# Editing a nanobody against a bacterial toxin

The target was a bacterial toxin: MPNSYTNSKQAEKDINHITKRSMADFGEVQTDKYLEGLAEALIKISLAPKLGRRFIHGETQQTYLYYRYISHIIYYRERKNDIFIIRILHTKMLPKKHL

The starting nanobody, numbered sequentially along its chain, was: QWQLVESGGGLVQAGGSLRLSCTASGFTYRISVAGWYRQTAGNEREWVAFIGSAGDTEYADSVKGRFTISRDNAKNTVYLQMNSLKPEDTAVYYCAAAVRIRGSFVSYWGQGTPVTVSS

Folding the sequences together gives this model.
Amino acid sequence: MPNSYTNSKQAEKDINHITKRSMADFGEVQTDKYLEGLAEALIKISLAPKLGRRFIHGETQQTYLYYRYISHIIYYRERKNDIFIIRILHTKMLPKKHL
Amino acid sequence: QWQLVESGGGLVQAGGSLRLSCTASGFTYRISVAGWYRQTAGNEREWVAFIGSAGDTEYADSVKGRFTISRDNAKNTVYLQMNSLKPEDTAVYYCAAAVRIRGSFVSYWGQGTPVTVSS
Repeated sequence: MPNSYTNSKQAEKDINHITKRSMADFGEVQTDKYLEGLAEALIKISLAPKLGRRFIHGETQQTYLYYRYISHIIYYRERKNDIFIIRILHTKMLPKKHL
Repeated sequence: QWQLVESGGGLVQAGGSLRLSCTASGFTYRISVAGWYRQTAGNEREWVAFIGSAGDTEYADSVKGRFTISRDNAKNTVYLQMNSLKPEDTAVYYCAAAVRIRGSFVSYWGQGTPVTVSS
């Protein structure tokens, strides 16, 4: 049962932002480690979407799944043939403001 | 050419133990993320455990404390140690693994190894 994930355009921007911040704060070695672990987290939840917890956005009533990876939370939903990565937000960010 | 081969399944009494192995043959790529699933007749395949390249592990609630996933990178092998087995653990157990190919992951599944736990 192969599973995959698709990043939204905003999730791609989120990854770029994480990369830029991490390079500035910690340098290349630590950034590479962090991004490798993030990529592994994405494939884990594509293979087992129920690893995420359920979240209902109060304003839109949309149901999302979320999975924590260190300092970030991956917000996603299931689709017929993949999972769709909506956002990857720092744990201190409020989901209702950014989803 | 590249395949995952499970072994170690069989018949065991409740309270017993089994160790499943999943070996990647083909030798070109190292396993990145690997996991175990199980399936009973007429039911959806259920996730059991994952292990990442850094050795980080996750388990389904139903097996926490009883099952241990581990890996031997030199042998390109992933193990599932199953202790304190219960009749409800009876299932066909499948290995899944992702390998990294130029920054992308490709996932593979094994053929399954049956486990029967008698009371």

Every structure and change in binding described here was computed, not measured.

## Design 1: F105L

F105L left the binder's predicted hold on the target as it was. In CDR3, the phenylalanine had rested against the target's helix at A39 and I43. Leucine kept both contacts and reached target E40, suggesting that an aromatic ring was dispensable here, although the binder's F50 and S53 lost some contacts. The starting sequence remained the template.

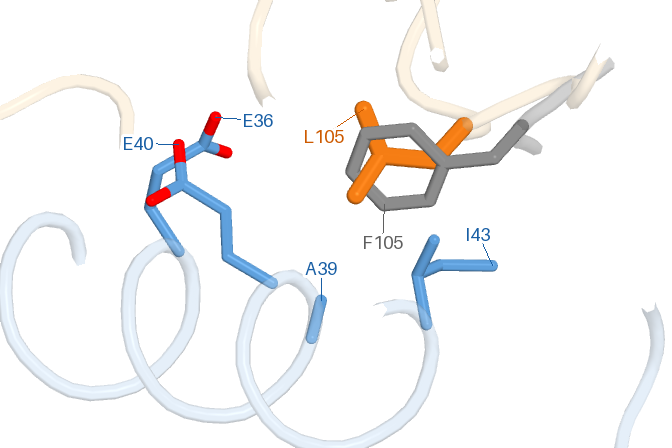
F105L beside target E36, A39, E40 and I43, with the old side chain gray, the new one orange and target residues blue. Dashes in these pictures mark polar contacts in a single prediction; the text goes by what most predictions agree on, which may be fewer bonds.

## Design 2: F50D

For F50D, binding was expected to hold steady. This CDR2 phenylalanine had covered target K44, L47, A48 and L51, whereas aspartate kept only K44 and formed a salt bridge with it. The binder's A96 and W109 gained contact with target L47, while its Y37 lost a hydrogen bond to that residue's backbone. Gains and losses may have cancelled, and the edit was not kept.

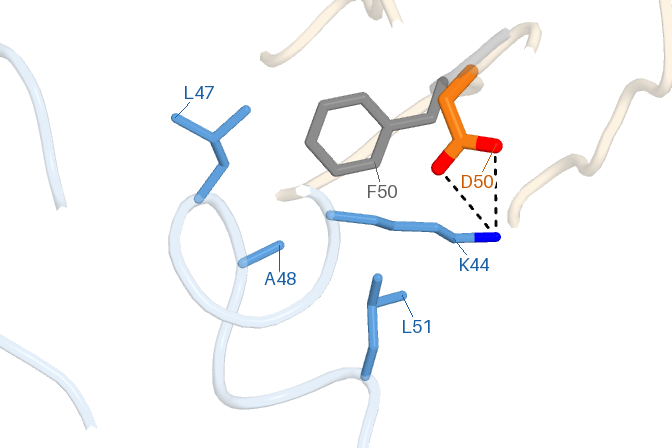
F50D with target K44, L47, A48 and L51.

## Design 3: D56T and E58D

All told, the variant with D56T and E58D was predicted to bind no differently from the template. In CDR2, threonine 56 gave up a salt bridge to target K44 but also removed a negative charge near target E40, plausibly an even trade. The shorter acid at 58 still paired with K44 but lost the hydrogen bond to target Y67, and the binder's F50 lost most of its packing. Neither edit was carried forward.

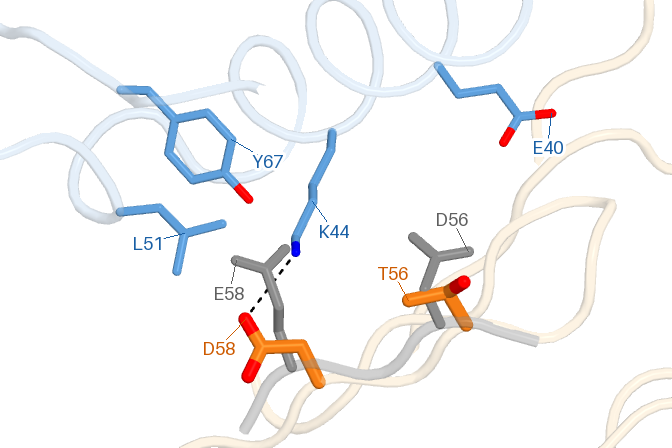
D56T and E58D with target E40, K44, L51 and Y67.

## Design 4: F50S

F50S was a probable improvement in computed binding. Serine gave up the ring's broad contact with the target and only grazed A48. The binder's E58 lost its salt bridge to target K44 but settled against target L51, and its F105 reached target E40. Removing the ring may have let neighbouring side chains fit better, though the contacts alone did not explain the gain. This design became the template.

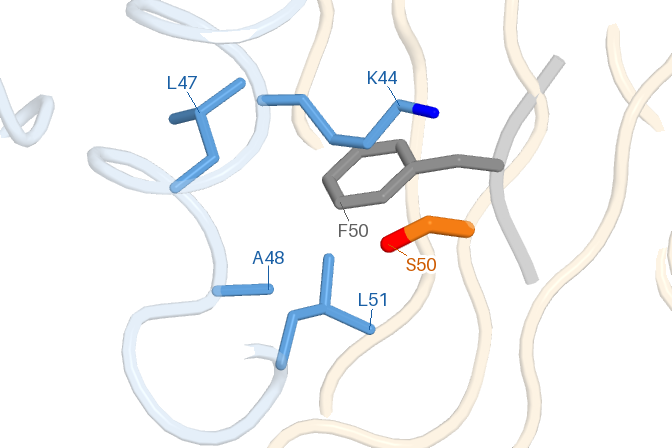
F50S with target K44, L47, A48 and L51.

## Design 5: S53R, R100N and F105L

With S53R, R100N and F105L, predicted affinity was severely compromised, and the binder could not be placed reliably on the target. In the template, S53 of CDR2 had hydrogen-bonded to target E40 through both backbone and side chain, and R100 of CDR3 had formed a salt bridge with target E36. Since F105L had been tolerated earlier, crowding at 53 or the lost charge at 100 seemed likelier causes, but neither was isolated. The template was retained.

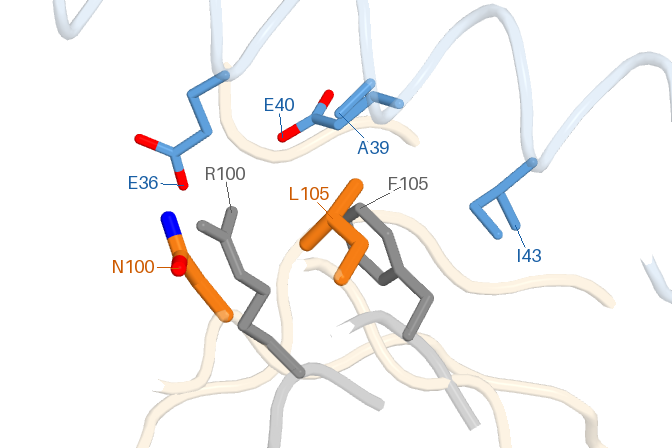
F105L and R100N with target E36, A39, E40 and I43.

## Design 6: S104R

The S104R variant matched the template in modelled affinity. Neither serine nor arginine at this CDR3 position made a lasting contact with the target, so the added positive charge apparently found no partner. The template stayed the same.

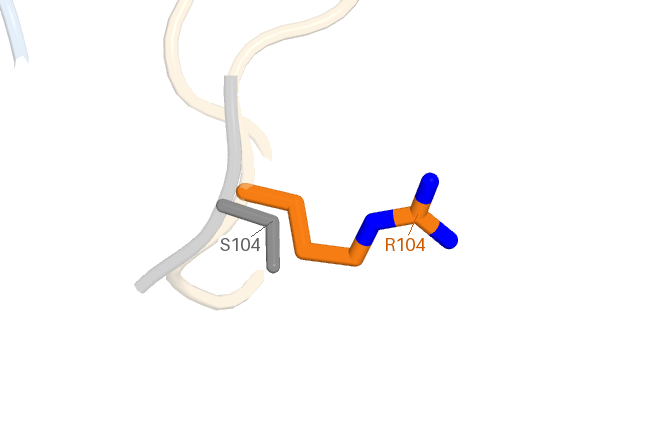
S104R, with no target residue near enough to draw.

## Design 7: S107A

S107A left the computed grip on the target unchanged. The CDR3 serine had only brushed target N3, I43 and L47, and alanine still brushed N3 and L47. The hydroxyl seemed to contribute little in this setting, and the template kept its serine.

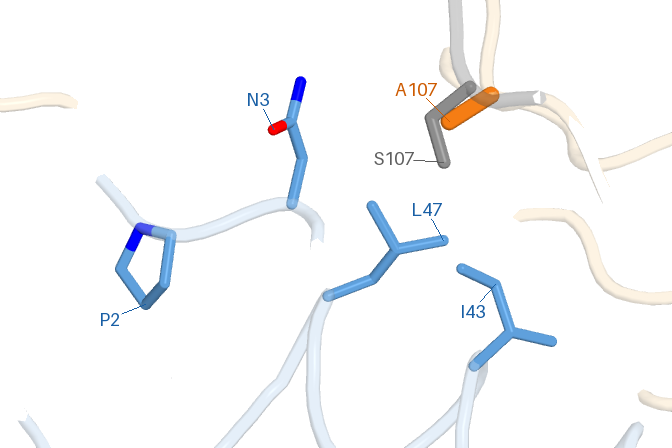
S107A with target P2, N3, I43 and L47.

## Design 8: G52T and F105L

For G52T with F105L, binding was expected to rise. The edited positions themselves showed little change: threonine 52 in CDR2 skimmed target E40 as glycine had, and leucine 105 kept the ring's contacts with target A39, E40 and I43.

The differences lay elsewhere. The binder's V33 gained a backbone hydrogen bond to target E40 and exchanged contact with K44 for I43, while framework E44 formed a salt bridge with target K50. Binder Y37 and D56 lost their bonds to target L47 and K44, respectively. The pair may have seated CDR1 better against the helix, though neither edit could be credited alone. Both entered the template.

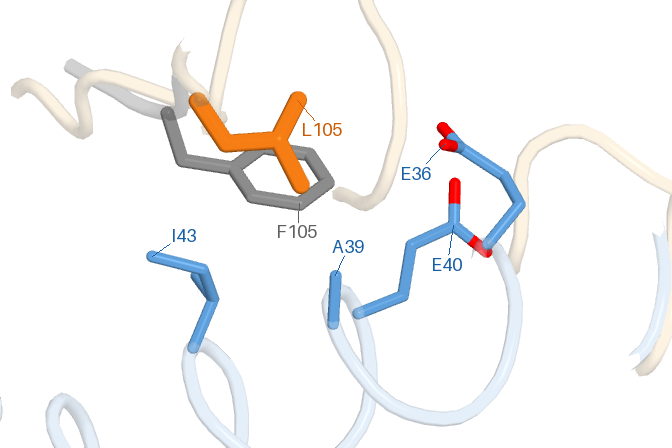
F105L with target E36, A39, E40 and I43.

## Design 9: S32H, V33Y and S107M

Taken together, S32H, V33Y and S107M were predicted to make binding far weaker, and no dependable arrangement of the complex emerged. In CDR1, S32 and the backbone of V33 had both hydrogen-bonded to target E40, with the valine fitted against E40 and I43. Binder S107 had by then been bonded to the backbone of target N3 and lay against L47. All three replacements were larger, so crowding was a reasonable inference. None was kept.

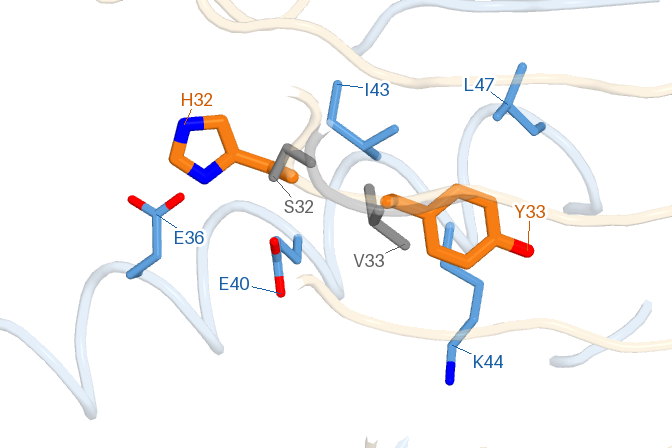
V33Y and S32H, with the variant laid onto the earlier design's pose, beside target E36, E40, I43, K44 and L47.

## Design 10: V33I

V33I alone came out as a probable impairment of predicted binding, and a large one. The binder adopted a different pose, in which isoleucine touched target E36 and E40 but lacked valine's backbone hydrogen bond to E40 and its contact with I43. Isoleucine is only one carbon larger, which suggested very little spare room at this position. Valine stayed in the template.

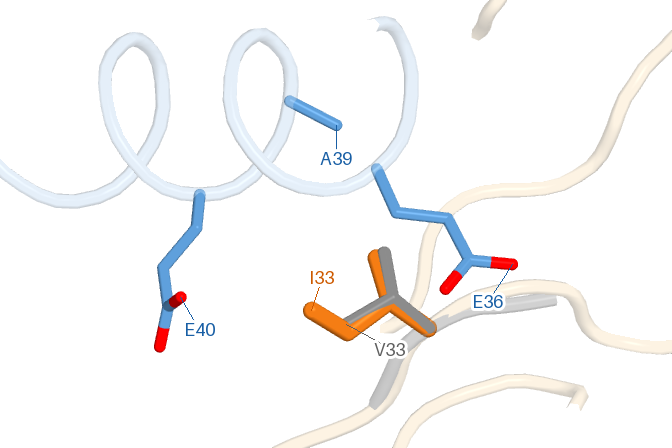
V33I, with the old binder laid onto the new pose, beside target E36, A39 and E40.

## Design 11: S50F, T52G and S107A

Computed affinity for S50F, T52G and S107A together was badly compromised. The pose shifted, and the restored phenylalanine met only target K44. Glycine 52 still skimmed target E40, while alanine 107 lost the hydrogen bond to target N3 and only grazed L47. Binder V33, E44 and E58 also lost their polar links to target E40, K50 and Y67, respectively. Reverting the two CDR2 residues may have unseated the binder, but their effect could not be separated from that of S107A. The template stood.

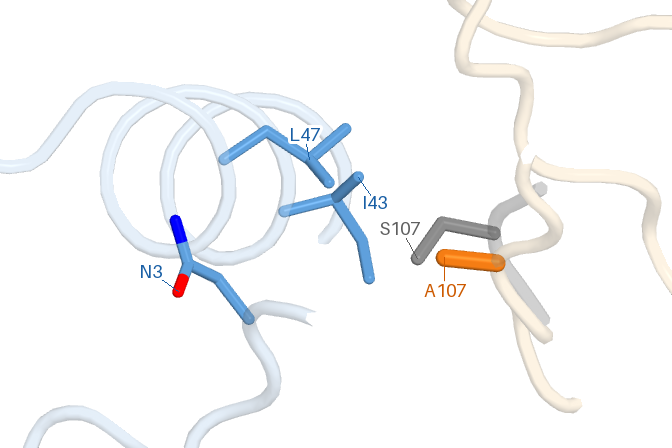
S107A with target N3, I43 and L47.

## Design 12: V33I and S107A

The variant carrying V33I and S107A fell far below the template in modelled affinity. It gave no trustworthy pose, so the fate of the hydrogen bonds to target E40 and N3 could not be read. V33I had been very damaging alone and was the likelier cause. The pair was discarded.

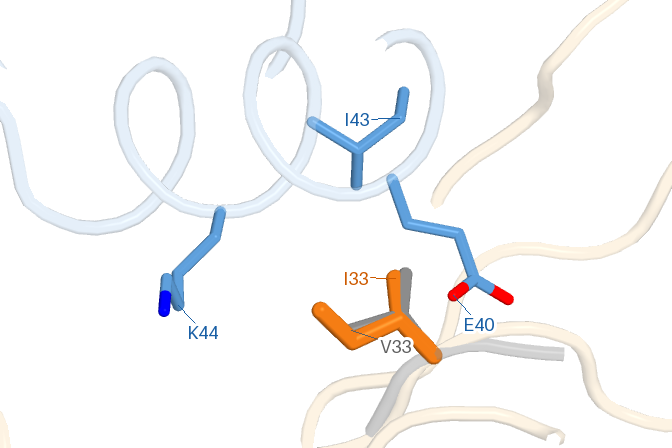
V33I, with the variant laid onto the earlier design's pose, beside target E40, I43 and K44.

## Design 13: G55N

G55N left the predicted hold neither tighter nor looser. This CDR2 position had no stable contact with the target as either residue. Binder V33 lost its backbone hydrogen bond to target E40, and binder E44 its salt bridge to target K50, which suggested that neither bond was indispensable. The template was unchanged.

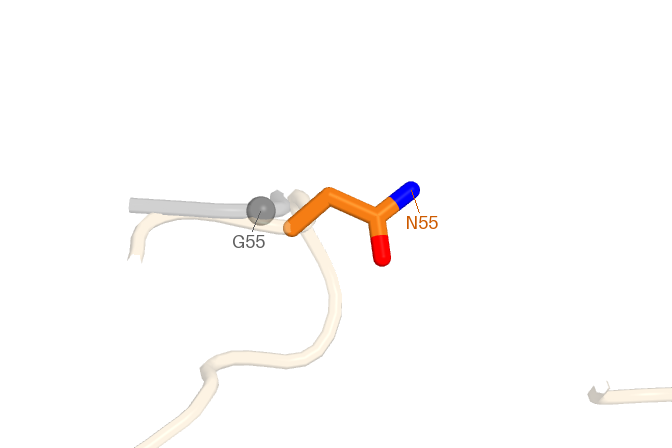
G55N, with no target residue near enough to draw.

## Design 14: S32L and T52V

For S32L with T52V, binding was expected to fall steeply, and the binder found no convincing position on the target. Both edits removed a hydroxyl from a residue near target E40, to which S32 had been hydrogen-bonded. Putting hydrocarbon beside a carboxylate while taking away one of its partners was probably costly, and leucine's bulk may have added to the problem. Neither edit was tested alone, and neither was kept.

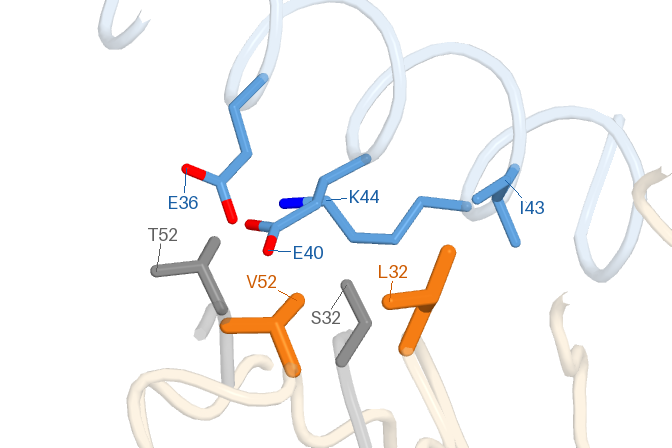
S32L and T52V with target E36, E40, I43 and K44.

## Design 15: G55N, S104R and S107A

Overall, the variant combining G55N, S104R and S107A was predicted to bind more strongly. Positions 55 and 104 still made no persistent contact with the target. Where serine 107 had bonded to the backbone of target N3, alanine used its own backbone to bond to N3 and nestled against both N3 and L47. Each edit had been neutral alone, S107A on an earlier template, so the gain seemed to depend on the combination or its setting. All three joined the template.

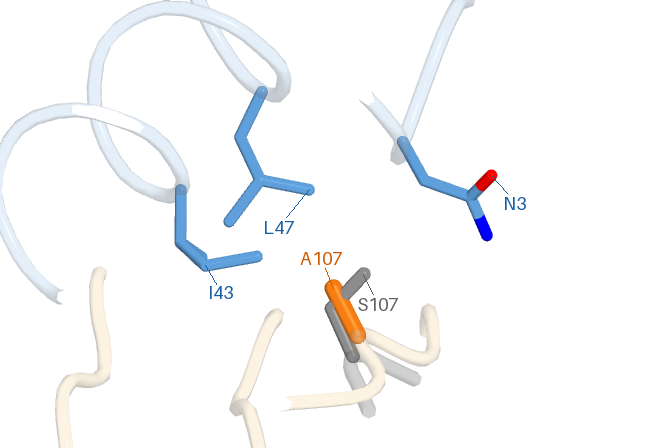
S107A with target N3, I43 and L47.

## Design 16: S50D

The S50D variant showed increased computed affinity relative to the template. Serine had by then been lying against target K44. Aspartate kept that contact and added a salt bridge, and the binder's V33 regained contact with the same lysine. A short acid beside a positive charge offered a plausible explanation. Yet aspartate had only matched phenylalanine in design 2, so its value probably depended on the surrounding edits. S50D was kept.

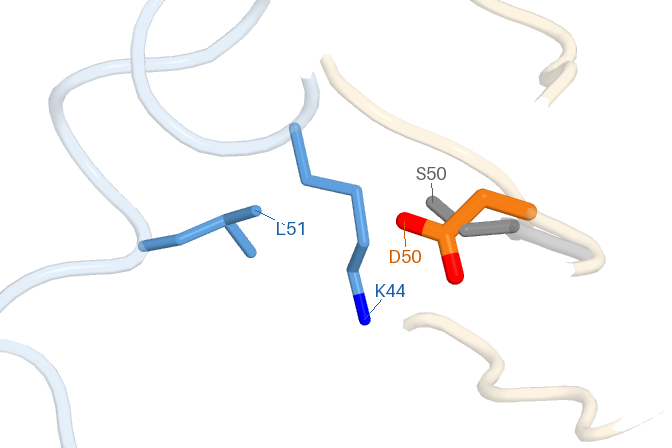
S50D with target K44 and L51.

## The final design and what the target wants

Design 16 was the best overall, with far better predicted binding than the start and a confidently modelled interface. It carried F50D, G52T, G55N, S104R, F105L and S107A.

Its sequence was: QWQLVESGGGLVQAGGSLRLSCTASGFTYRISVAGWYRQTAGNEREWVADITSANDTEYADSVKGRFTISRDNAKNTVYLQMNSLKPEDTAVYYCAAAVRIRGRLVAYWGQGTPVTVSS

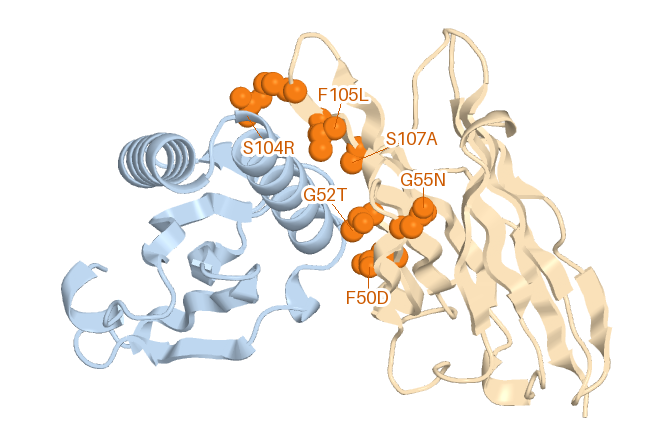
The whole final complex, with the target pale blue, the binder pale orange and side chains that differ from the start as orange spheres.

The predictions favored small, closely fitted residues around target E40: serines at binder positions 32 and 53 to supply hydrogen bonds, valine at 33, and threonine nearby at 52. They also favored complementary charges around that centre. Binder D50 and E58 paired with target K44, binder R100 with target E36, and binder E44 with target K50, although only the acid at 50 was shown to help as a single edit.

The target's nonpolar surface called for nonpolar partners. In CDR3, leucine 105 covered target A39 and I43, where phenylalanine also served, and alanines 96, 98 and 107 fitted against the patch formed by target I43 and L47, with 107 also holding target N3. From the framework, Y37 and W109 met target L47, W47 met target A48 and L51, and R45 and W109 met target M1.

The clearest thing to avoid was extra bulk at binder position 33, where even isoleucine sharply reduced predicted binding. On the less direct evidence of combined edits, the predictions also disfavored large residues at 32 or 53, loss of the charge at 100, and a return to phenylalanine at 50 with glycine at 52.